# Veg protein minibinder: design notes

Target, Veg protein: MARNALLDIKRSLDGHIGERILLKANGGRRKTVERSGILEETYPSVFVVKLDDDQLFERVSYSYADILTETVELTVCRENEHIRITFVQQ
Starting minibinder: GEEEELRLEGMLDFLVDFAFLMLGYYDPDIAEYEEEVERIVEEEEDPRRAFIRALRVLVRLYREIYEEEEDEELREELREAFEAIRRYFLEALQ

Here is the predicted structure of the unmutated complex.
């Protein structure tokens, strides 16, 4: 059930609110875009990232479906490790 | 000025995307509402009025989804989702 897979991804992110993350988004016909920021909040279907740049109010949101389909790759960046957030059905 | 208008346009773009991702999770049949908001963003020259008009469309969508949802847990989730949307919209107007 797709709803359960999305909730599993959300649970993987819940413990990382406030942590630094790296996003690698495939823009289809566009080049892959890399962004970094802070995982600000997780909602049932969407997470919000506050980006690192100097612009106020600059946020992006992505769905957990974007992670599930690997359209967006999310890595949690800690002191001595990087943790890739993914869903593997098996 | 022009700088403020560009900032508000960027903020509105984020908020509209966020709102429809949030609400579309509960009801995927939202295309008419998306088209209405797109027309508002395109036609309205006053960015603050565009924010208010877009929020009003989102209120109507939220009500439709909420009134049709019978699962109490989903109704609570939906209420919290819309509260987050409303908060972002109102904060952007300050």
């Amino acid at each position: 059930m797709a709803r359960n897979a999305l909730l599993d991804i959300k649970r993987s992110l819940d413990g990382h609110i406030g942590e630094r993350i790296l996003l690698k988004a495939n823009g289809g016909r566009r080049k892959t875009v890399e962004r970094s920021g802070i995982l600000e909040e997780t909602y049932p279907s969407v997470f919000v990232v506050k980006l690192d740049d100097d612009q106020l109010f600059e946020r992006v949101s992505y769905s957990y479906a974007d992670i599930l389909t690997e359209t967006v790759e999310l890595t949690v960046c800690r002191e001595n490790e990087h943790i890739r957030i993914t869903f593997v059905q098996q | 000025g022009e700088e403020e208008e560009l900032r508000l346009e960027g903020m509105l773009d984020f908020l509209v995307d966020f709102a429809f991702l949030m609400l579309g999770y509960y009801d995927p049949d939202i295309a008419e509402y998306e088209e209405e908001v797109e027309r508002i963003v395109e036609e309205e020259e006053d960015p603050r009025r565009a924010f208010i008009r877009a929020l009003r469309v989102l209120v109507r969508l939220y009500r439709e989804i909420y009134e049709e949802e019978e699962d109490e847990e989903l109704r609570e989730e939906l209420r919290e989702a819309f509260e987050a949307i409303r908060r972002y919209f109102l904060e952007a107007l300050q």

No binding was measured here: both the structures and the effect of each sequence change were computed, the effects being read from how a structure prediction model judged the interface.

## Helix 1 over the target's strands

The first design placed leucine in place of Arg7 and tyrosine in place of Phe18, both in the binder's helix 1. Together they were predicted to destabilize the complex badly, so the starting sequence stayed the reference. Arg7 had no steady contact with the target, whereas Phe18 lay against the target's Tyr43, Val46 and Val48. The changed binder could not be placed reliably, so its new contacts are unknown. Tyrosine's added hydroxyl may suit the two valines poorly, but the swaps were not tested apart.

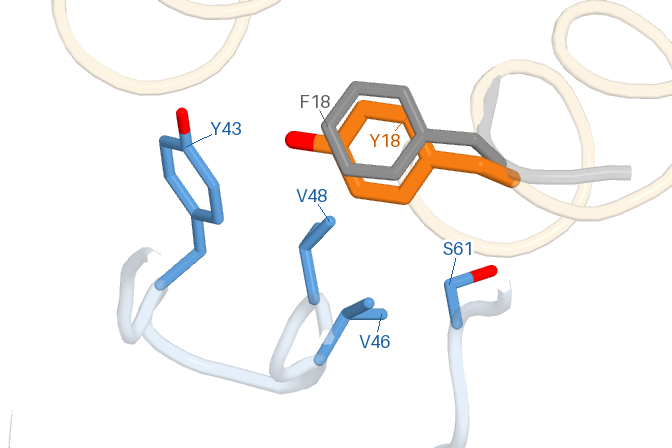
Tyrosine in place of the binder's Phe18 (old side chain gray, new one orange), laid onto the earlier design's pose, with the target's Tyr43, Val46, Val48 and Ser61 in blue. Only one of the repeated predictions is pictured each time, with dashes for its possible hydrogen bonds; the text counts only contacts that most of the models share.

Next came leucine in place of Tyr25, further along helix 1. It was expected to bind about as well as the reference, which was kept. Tyr25 had hydrogen-bonded to the target's Arg3 and rested on Arg3, Pro44 and Ser45; Leu25 kept only Ser45. Elsewhere, the binder's Glu91 formed a salt bridge with the target's Arg59, which may have offset part of the loss.

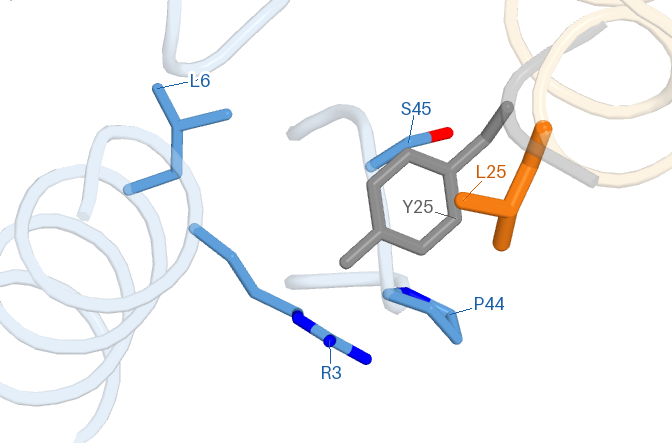
Leucine in place of the binder's Tyr25, with the target's Arg3, Leu6, Pro44 and Ser45.

Another design put methionine in place of Arg7, this time alone. The predicted stability of the complex hardly moved, and the reference stood. Arg7 had made no lasting contact, and Met7 only grazed the target's Leu56. The binder's Leu21 also came to rest on the target's Tyr62. With so little contact before or after, a small effect is unsurprising.

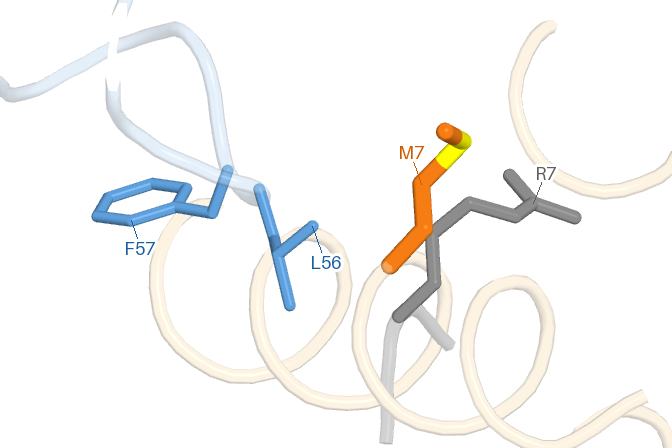
Methionine in place of the binder's Arg7, with the target's Leu56 and Phe57.

## Helix 3, behind the interface

The following design had isoleucine in place of Phe51, in helix 3. It was predicted to stabilize the complex and became the new reference. Neither side chain had a steady contact with the target. Leu21 gained contact with the target's Tyr62, while Tyr25 lost its packing against Arg3. These small, opposing shifts do not clearly explain the gain.

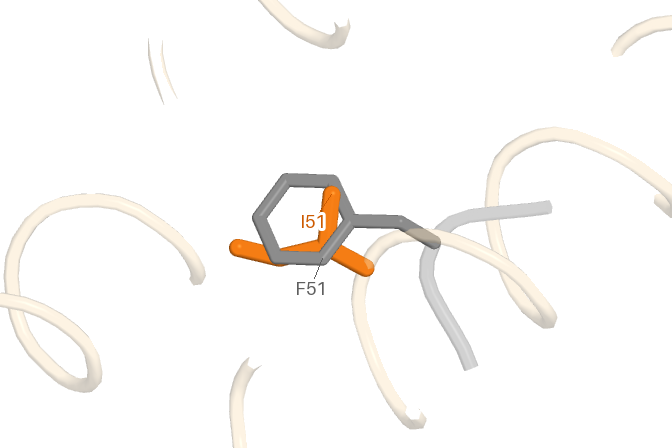
Isoleucine in place of the binder's Phe51, where no target residue is close enough to be drawn.

## Phe18 and the edge of helix 4

One design combined leucine in place of Phe18 with leucine in place of Glu77, the latter in helix 4. The pair was expected to make a weaker binder, and neither swap was carried forward. In the reference, Phe18 covered the target's Tyr43, Val46, Val48 and Ser61; Leu18 reached only Val46. Glu77 lost a light touch on Pro44, and Leu21 lost Tyr62. Leucine is smaller than phenylalanine and lacks its aromatic ring, which may account for the reduced cover, though position 77 could also have contributed.

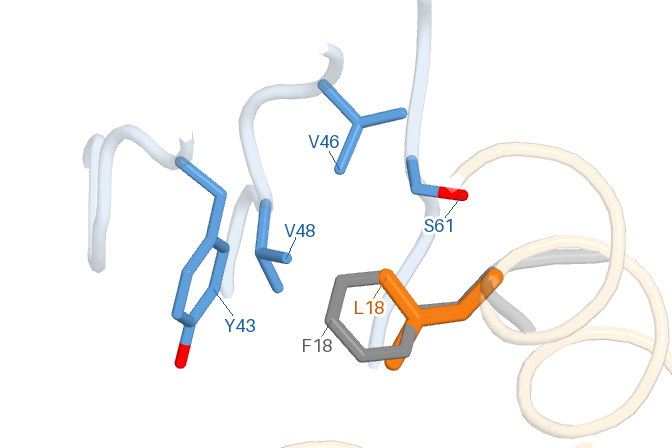
Leucine in place of the binder's Phe18, with the target's Tyr43, Val46, Val48 and Ser61.

Helix 4 then took serine in place of Glu77 and phenylalanine in place of Arg87. This too was predicted to destabilize the complex, leaving the reference as it was. Arg87 had hydrogen-bonded to the target's Tyr43, and Phe87 found no steady partner. Ser77 lost the slight contact with Pro44. A new salt bridge from Glu91 to the target's Arg59 did not make up the difference. Phenylalanine's side chain cannot form the hydrogen bond that arginine had made, a likely part of the cost.

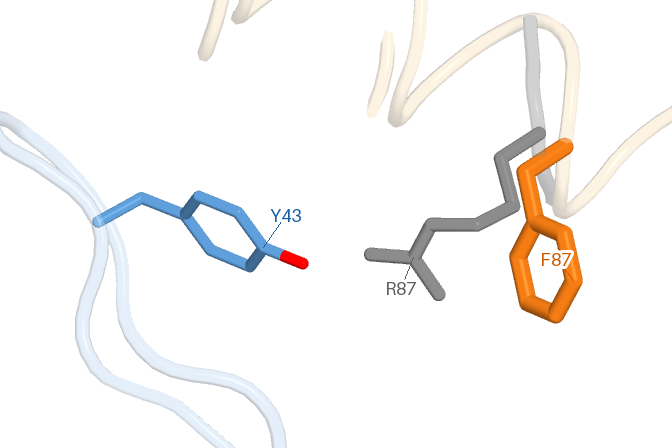
Phenylalanine in place of the binder's Arg87, with the target's Tyr43.

## The polar rim near Ser45 and Ser61

Two swaps in helix 1 came next: lysine in place of Leu21 and histidine in place of Tyr25. The design was predicted to be a stronger binder and became the reference. Leu21 had rested on the target's Val46, Ser61 and Tyr62. Lys21 kept Val46, and its side chain hydrogen-bonded to the backbone of Ser61, while its own backbone hydrogen-bonded to Ser45. His25 kept the contact with Ser45, and the binder's Asp17 gained a hydrogen bond to Ser61. Lysine's long, charged side chain plausibly suits this mixed surface, but the two swaps' shares cannot be separated.

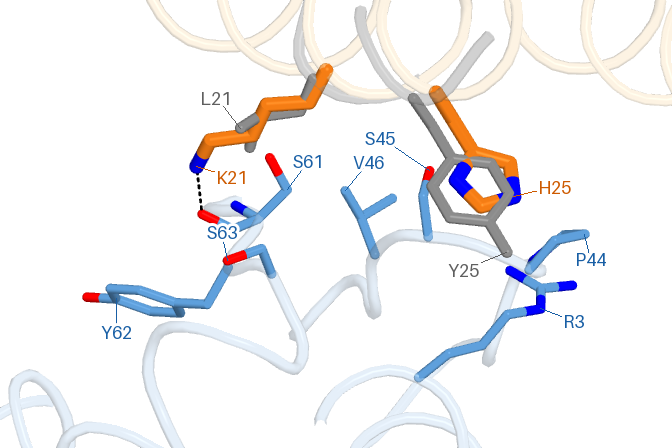
Lysine in place of the binder's Leu21 and histidine in place of Tyr25, with the target's Arg3, Pro44, Ser45, Val46, Ser61, Tyr62 and Ser63.

## Phe14 and the far end of helix 4

Isoleucine in place of Phe14, in helix 1, was paired with phenylalanine in place of Glu77. The complex was predicted to be far less stable, and the reference did not change. Phe14 had lain across the target's Val48, Arg59 and Val60, and Glu77 against Pro44. No dependable pose emerged for the variant. Isoleucine is greasy but not aromatic, so the loss of a flat ring over Arg59 may matter, with the swap at 77 as a possible second cause.

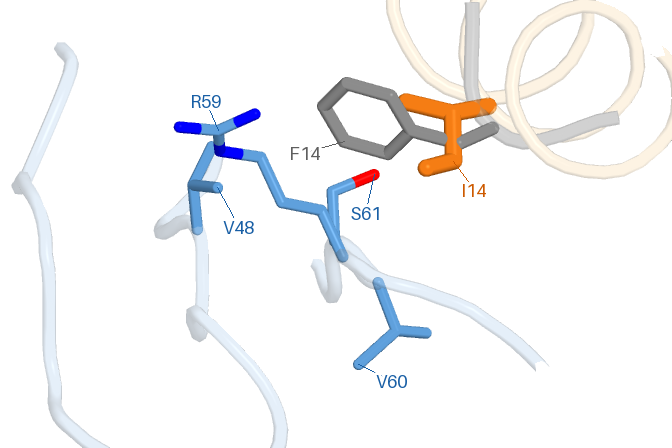
Isoleucine in place of the binder's Phe14, laid onto the earlier design's pose, with the target's Val48, Arg59, Val60 and Ser61.

A triple design on helix 4 carried valine in place of Arg87, glutamate in place of Tyr88 and lysine in place of Glu91. It was expected to bind less well than the reference, which was retained. Tyr88 had hydrogen-bonded to the target's Glu40 and packed against Arg59; Glu88 instead made a salt bridge with Arg59. Val87 lost a faint contact with Tyr43, and Lys91 a faint one with Arg59. Lysine's positive charge is a poor match for Arg59, one possible reason among three swaps.

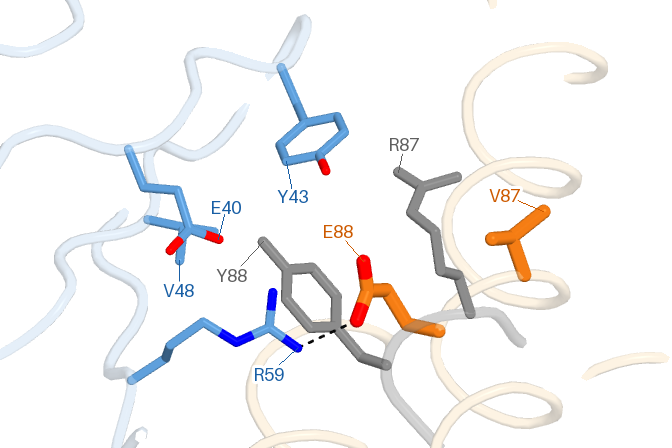
Glutamate in place of the binder's Tyr88 and valine in place of Arg87, with the target's Glu40, Tyr43, Val48 and Arg59.

## The outer positions of helix 1

Arginine in place of Glu5, near the start of helix 1, was predicted to leave the stability of the complex about the same. The reference was kept. Neither residue had a steady contact with the target, which fits the flat result even though the charge was reversed.

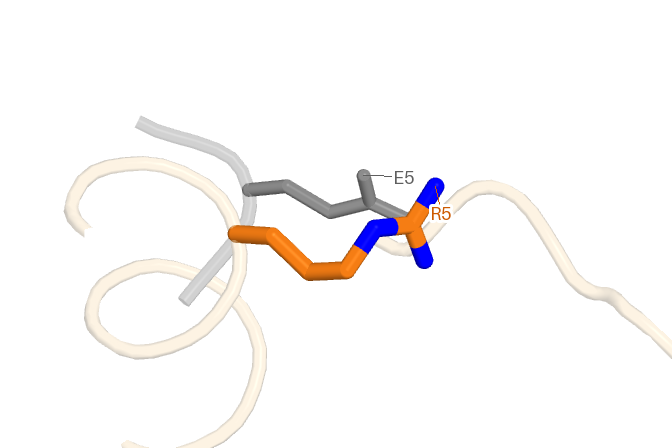
Arginine in place of the binder's Glu5, where no target residue is close enough to be drawn.

Alanine in place of Met11 and glutamate in place of Asp17 were then tried together. No real change in binding was predicted, and the design was not adopted. Met11 lost a passing contact with the target's Glu58. Asp17 had hydrogen-bonded to Ser61, which Glu17 merely brushed. The negative charge at 17 was kept, which may be why so little changed.

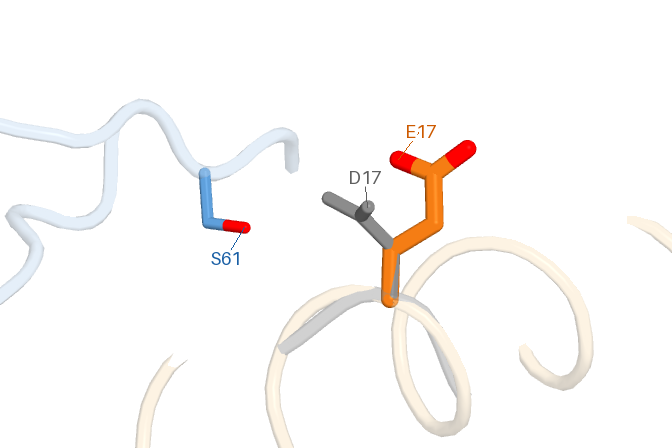
Glutamate in place of the binder's Asp17, with the target's Ser61.

## Lys21, Asp17 and Tyr88 one at a time

Alanine in place of Lys21 tested that position alone. It was predicted to destabilize the complex, so Lys21 stayed. The backbone hydrogen bond to the target's Ser45 survived, but the side chain's contact with Val46 and its hydrogen bond to the backbone of Ser61 were gone. Asp17 and Phe18 also lost contacts with Ser61, and Glu77 its packing on Pro44. Alanine is probably too short to replace what lysine did.

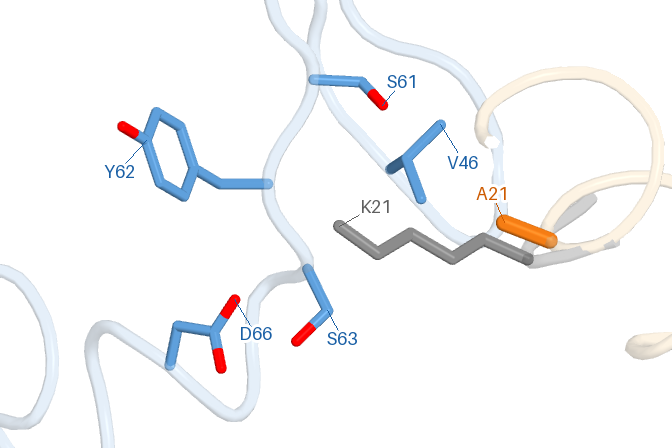
Alanine in place of the binder's Lys21, with the target's Val46, Ser61, Tyr62, Ser63 and Asp66.

Asparagine in place of Asp17 was also a lone swap. The design was expected to be a weaker binder, and aspartate was retained. Asn17 still hydrogen-bonded to the target's Ser61, and Phe14 gained contact with that serine. Lys21, however, gave up its hydrogen bond to the backbone of Ser61 and formed a salt bridge with the target's Asp66. Losing the negative charge at 17 may have unsettled Lys21, but the contacts give a mixed picture.

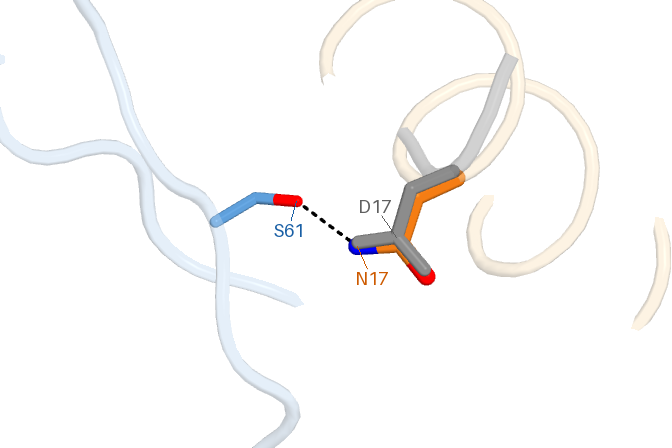
Asparagine in place of the binder's Asp17, with the target's Ser61.

Methionine in place of Tyr88, in helix 4, was predicted to weaken the complex, and the reference held. Tyr88's hydrogen bond to the target's Glu40 and its packing on Arg59 disappeared; Met88 lay against Tyr43 instead. Phe18 also lost Ser61. An uncharged, greasy side chain is probably a poor partner for Glu40 and Arg59.

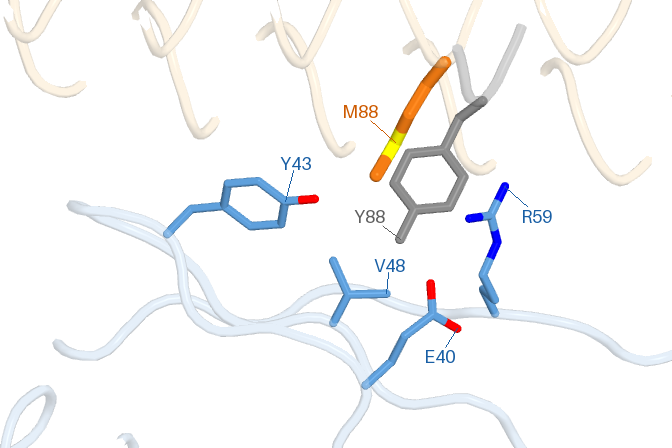
Methionine in place of the binder's Tyr88, with the target's Glu40, Tyr43, Val48 and Arg59.

## Helix 4 over Arg3, Pro44 and Ser45

Three swaps came together: leucine in place of Glu3, aspartate in place of Ala81 and glutamate in place of Tyr88. The design was predicted to stabilize the complex and became the reference. Leu3, like Glu3, had no steady contact. Asp81 rested on the target's Pro44 and hydrogen-bonded to Ser45, including its backbone. Glu88 made a salt bridge with Arg59, despite sitting near the like-charged Glu40. Glu73 and Glu77 formed salt bridges with Arg3, and Glu80 reached Pro44. In exchange, Asp17 lost its hydrogen bond to Ser61, and Lys21 lost Val46 and its backbone bond to Ser45. The added acidic contacts probably helped, though no single swap can be credited.

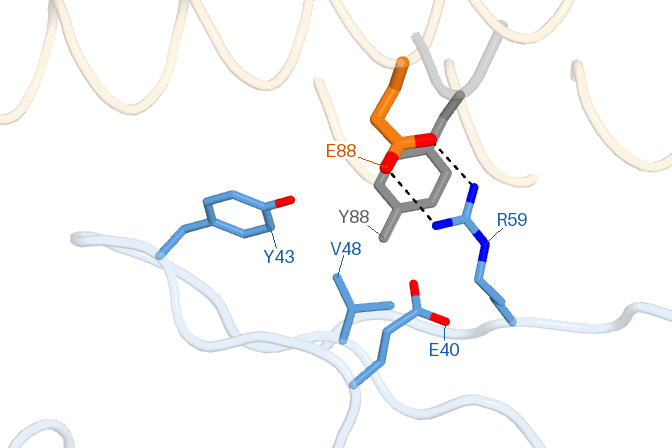
Glutamate in place of the binder's Tyr88, with the target's Glu40, Tyr43, Val48 and Arg59.

Glutamine in place of Lys21 was next combined with tyrosine in place of Ala84. A much weaker binder was predicted, and neither swap was kept. Gln21 held the hydrogen bond to the backbone of Ser61 and added further contact with that residue. Tyr84 touched Tyr43 and Pro44, where Ala84 had touched only Tyr43. Meanwhile Met22 lost Tyr43, and Glu77 and Glu80 lost Pro44. Tyrosine's bulk may have pushed these neighbors away, but the pair leaves that unproven.

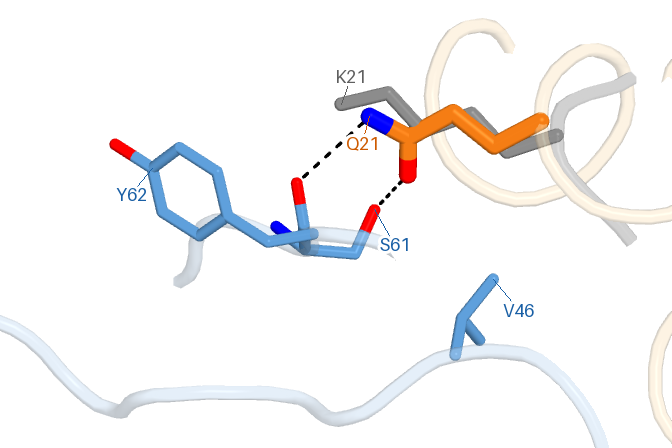
Glutamine in place of the binder's Lys21, with the target's Val46, Ser61 and Tyr62.

## Both helices together

Another triple design had methionine in place of Phe14, glutamine in place of Asp17 and methionine in place of Arg87. It was predicted to destabilize the complex severely, and the reference remained. Phe14 had covered Val48, Arg59 and Val60, Arg87 had hydrogen-bonded to Tyr43, and Asp17 had only grazed Ser61. The variant had no trustworthy pose to compare. Losing the aromatic ring at 14 is one plausible cause among the three swaps.

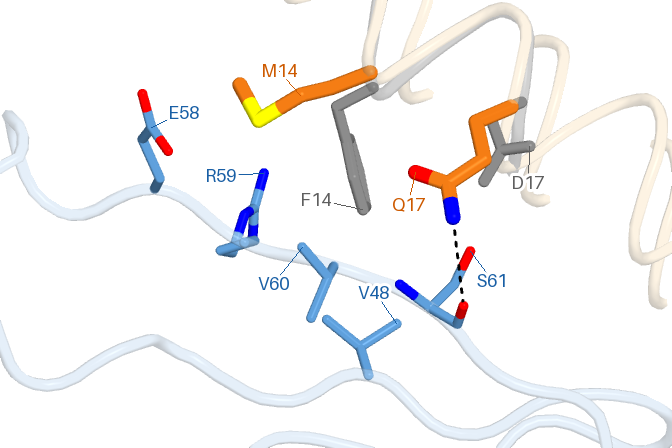
Methionine in place of the binder's Phe14 and glutamine in place of Asp17, with the target's Val48, Glu58, Arg59, Val60 and Ser61.

Alanine in place of Leu78, in helix 4, was expected to make a far weaker binder, and it was rejected. Neither residue had a steady contact with the target. Yet Glu77 and Glu80 lost Pro44, and Asp81 lost its hydrogen bond to the backbone of Ser45, while Asp17 regained one to Ser61. The smaller side chain may have loosened the binder's own packing and shifted helix 4.

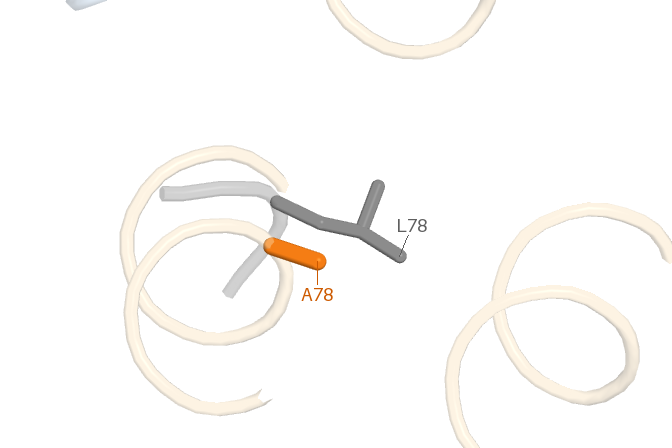
Alanine in place of the binder's Leu78, where no target residue is close enough to be drawn.

## What this target wants from a binder

The best design was the one that brought in Leu3, Asp81 and Glu88, on top of Ile51, Lys21 and His25. It was predicted to be a far stronger binder than the starting design.

Final minibinder: GELEELRLEGMLDFLVDFAFKMLGHYDPDIAEYEEEVERIVEEEEDPRRAIIRALRVLVRLYREIYEEEEDEELREELREDFEAIRREFLEALQ

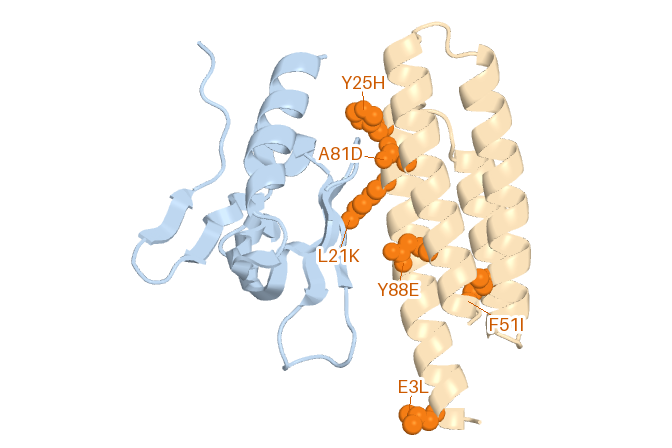
The whole final complex, with the target in pale blue, the binder in pale orange and the side chains that differ from the start as orange spheres.

The predictions favor a binder with two working faces. On helix 1, phenylalanines at 14 and 18 cover the target's Tyr43, Val46, Val48, Arg59 and Val60. Every replacement tried there accompanied a predicted loss, though always alongside other swaps. Position 21 favors lysine, which reaches the backbone of Ser61; alanine alone was worse. Position 17 favors a negative charge over asparagine, while position 25 tolerates several side chains beside Ser45.

On helix 4, acidic residues at 73, 77, 81 and 88 suit Arg3, Ser45 and Arg59, and Arg87 suits Tyr43. The support for Asp81 and Glu88 comes from a combined design, and Glu88 also appeared in a losing one. Methionine at 88 is best avoided, as, more tentatively, are greasy swaps at 77 and 87 and bulk at 84. Residues out of the target's reach deserve care too: Ile51 was predicted to help and Ala78 to do great harm, while swaps at 5 and 7 mattered little when made alone.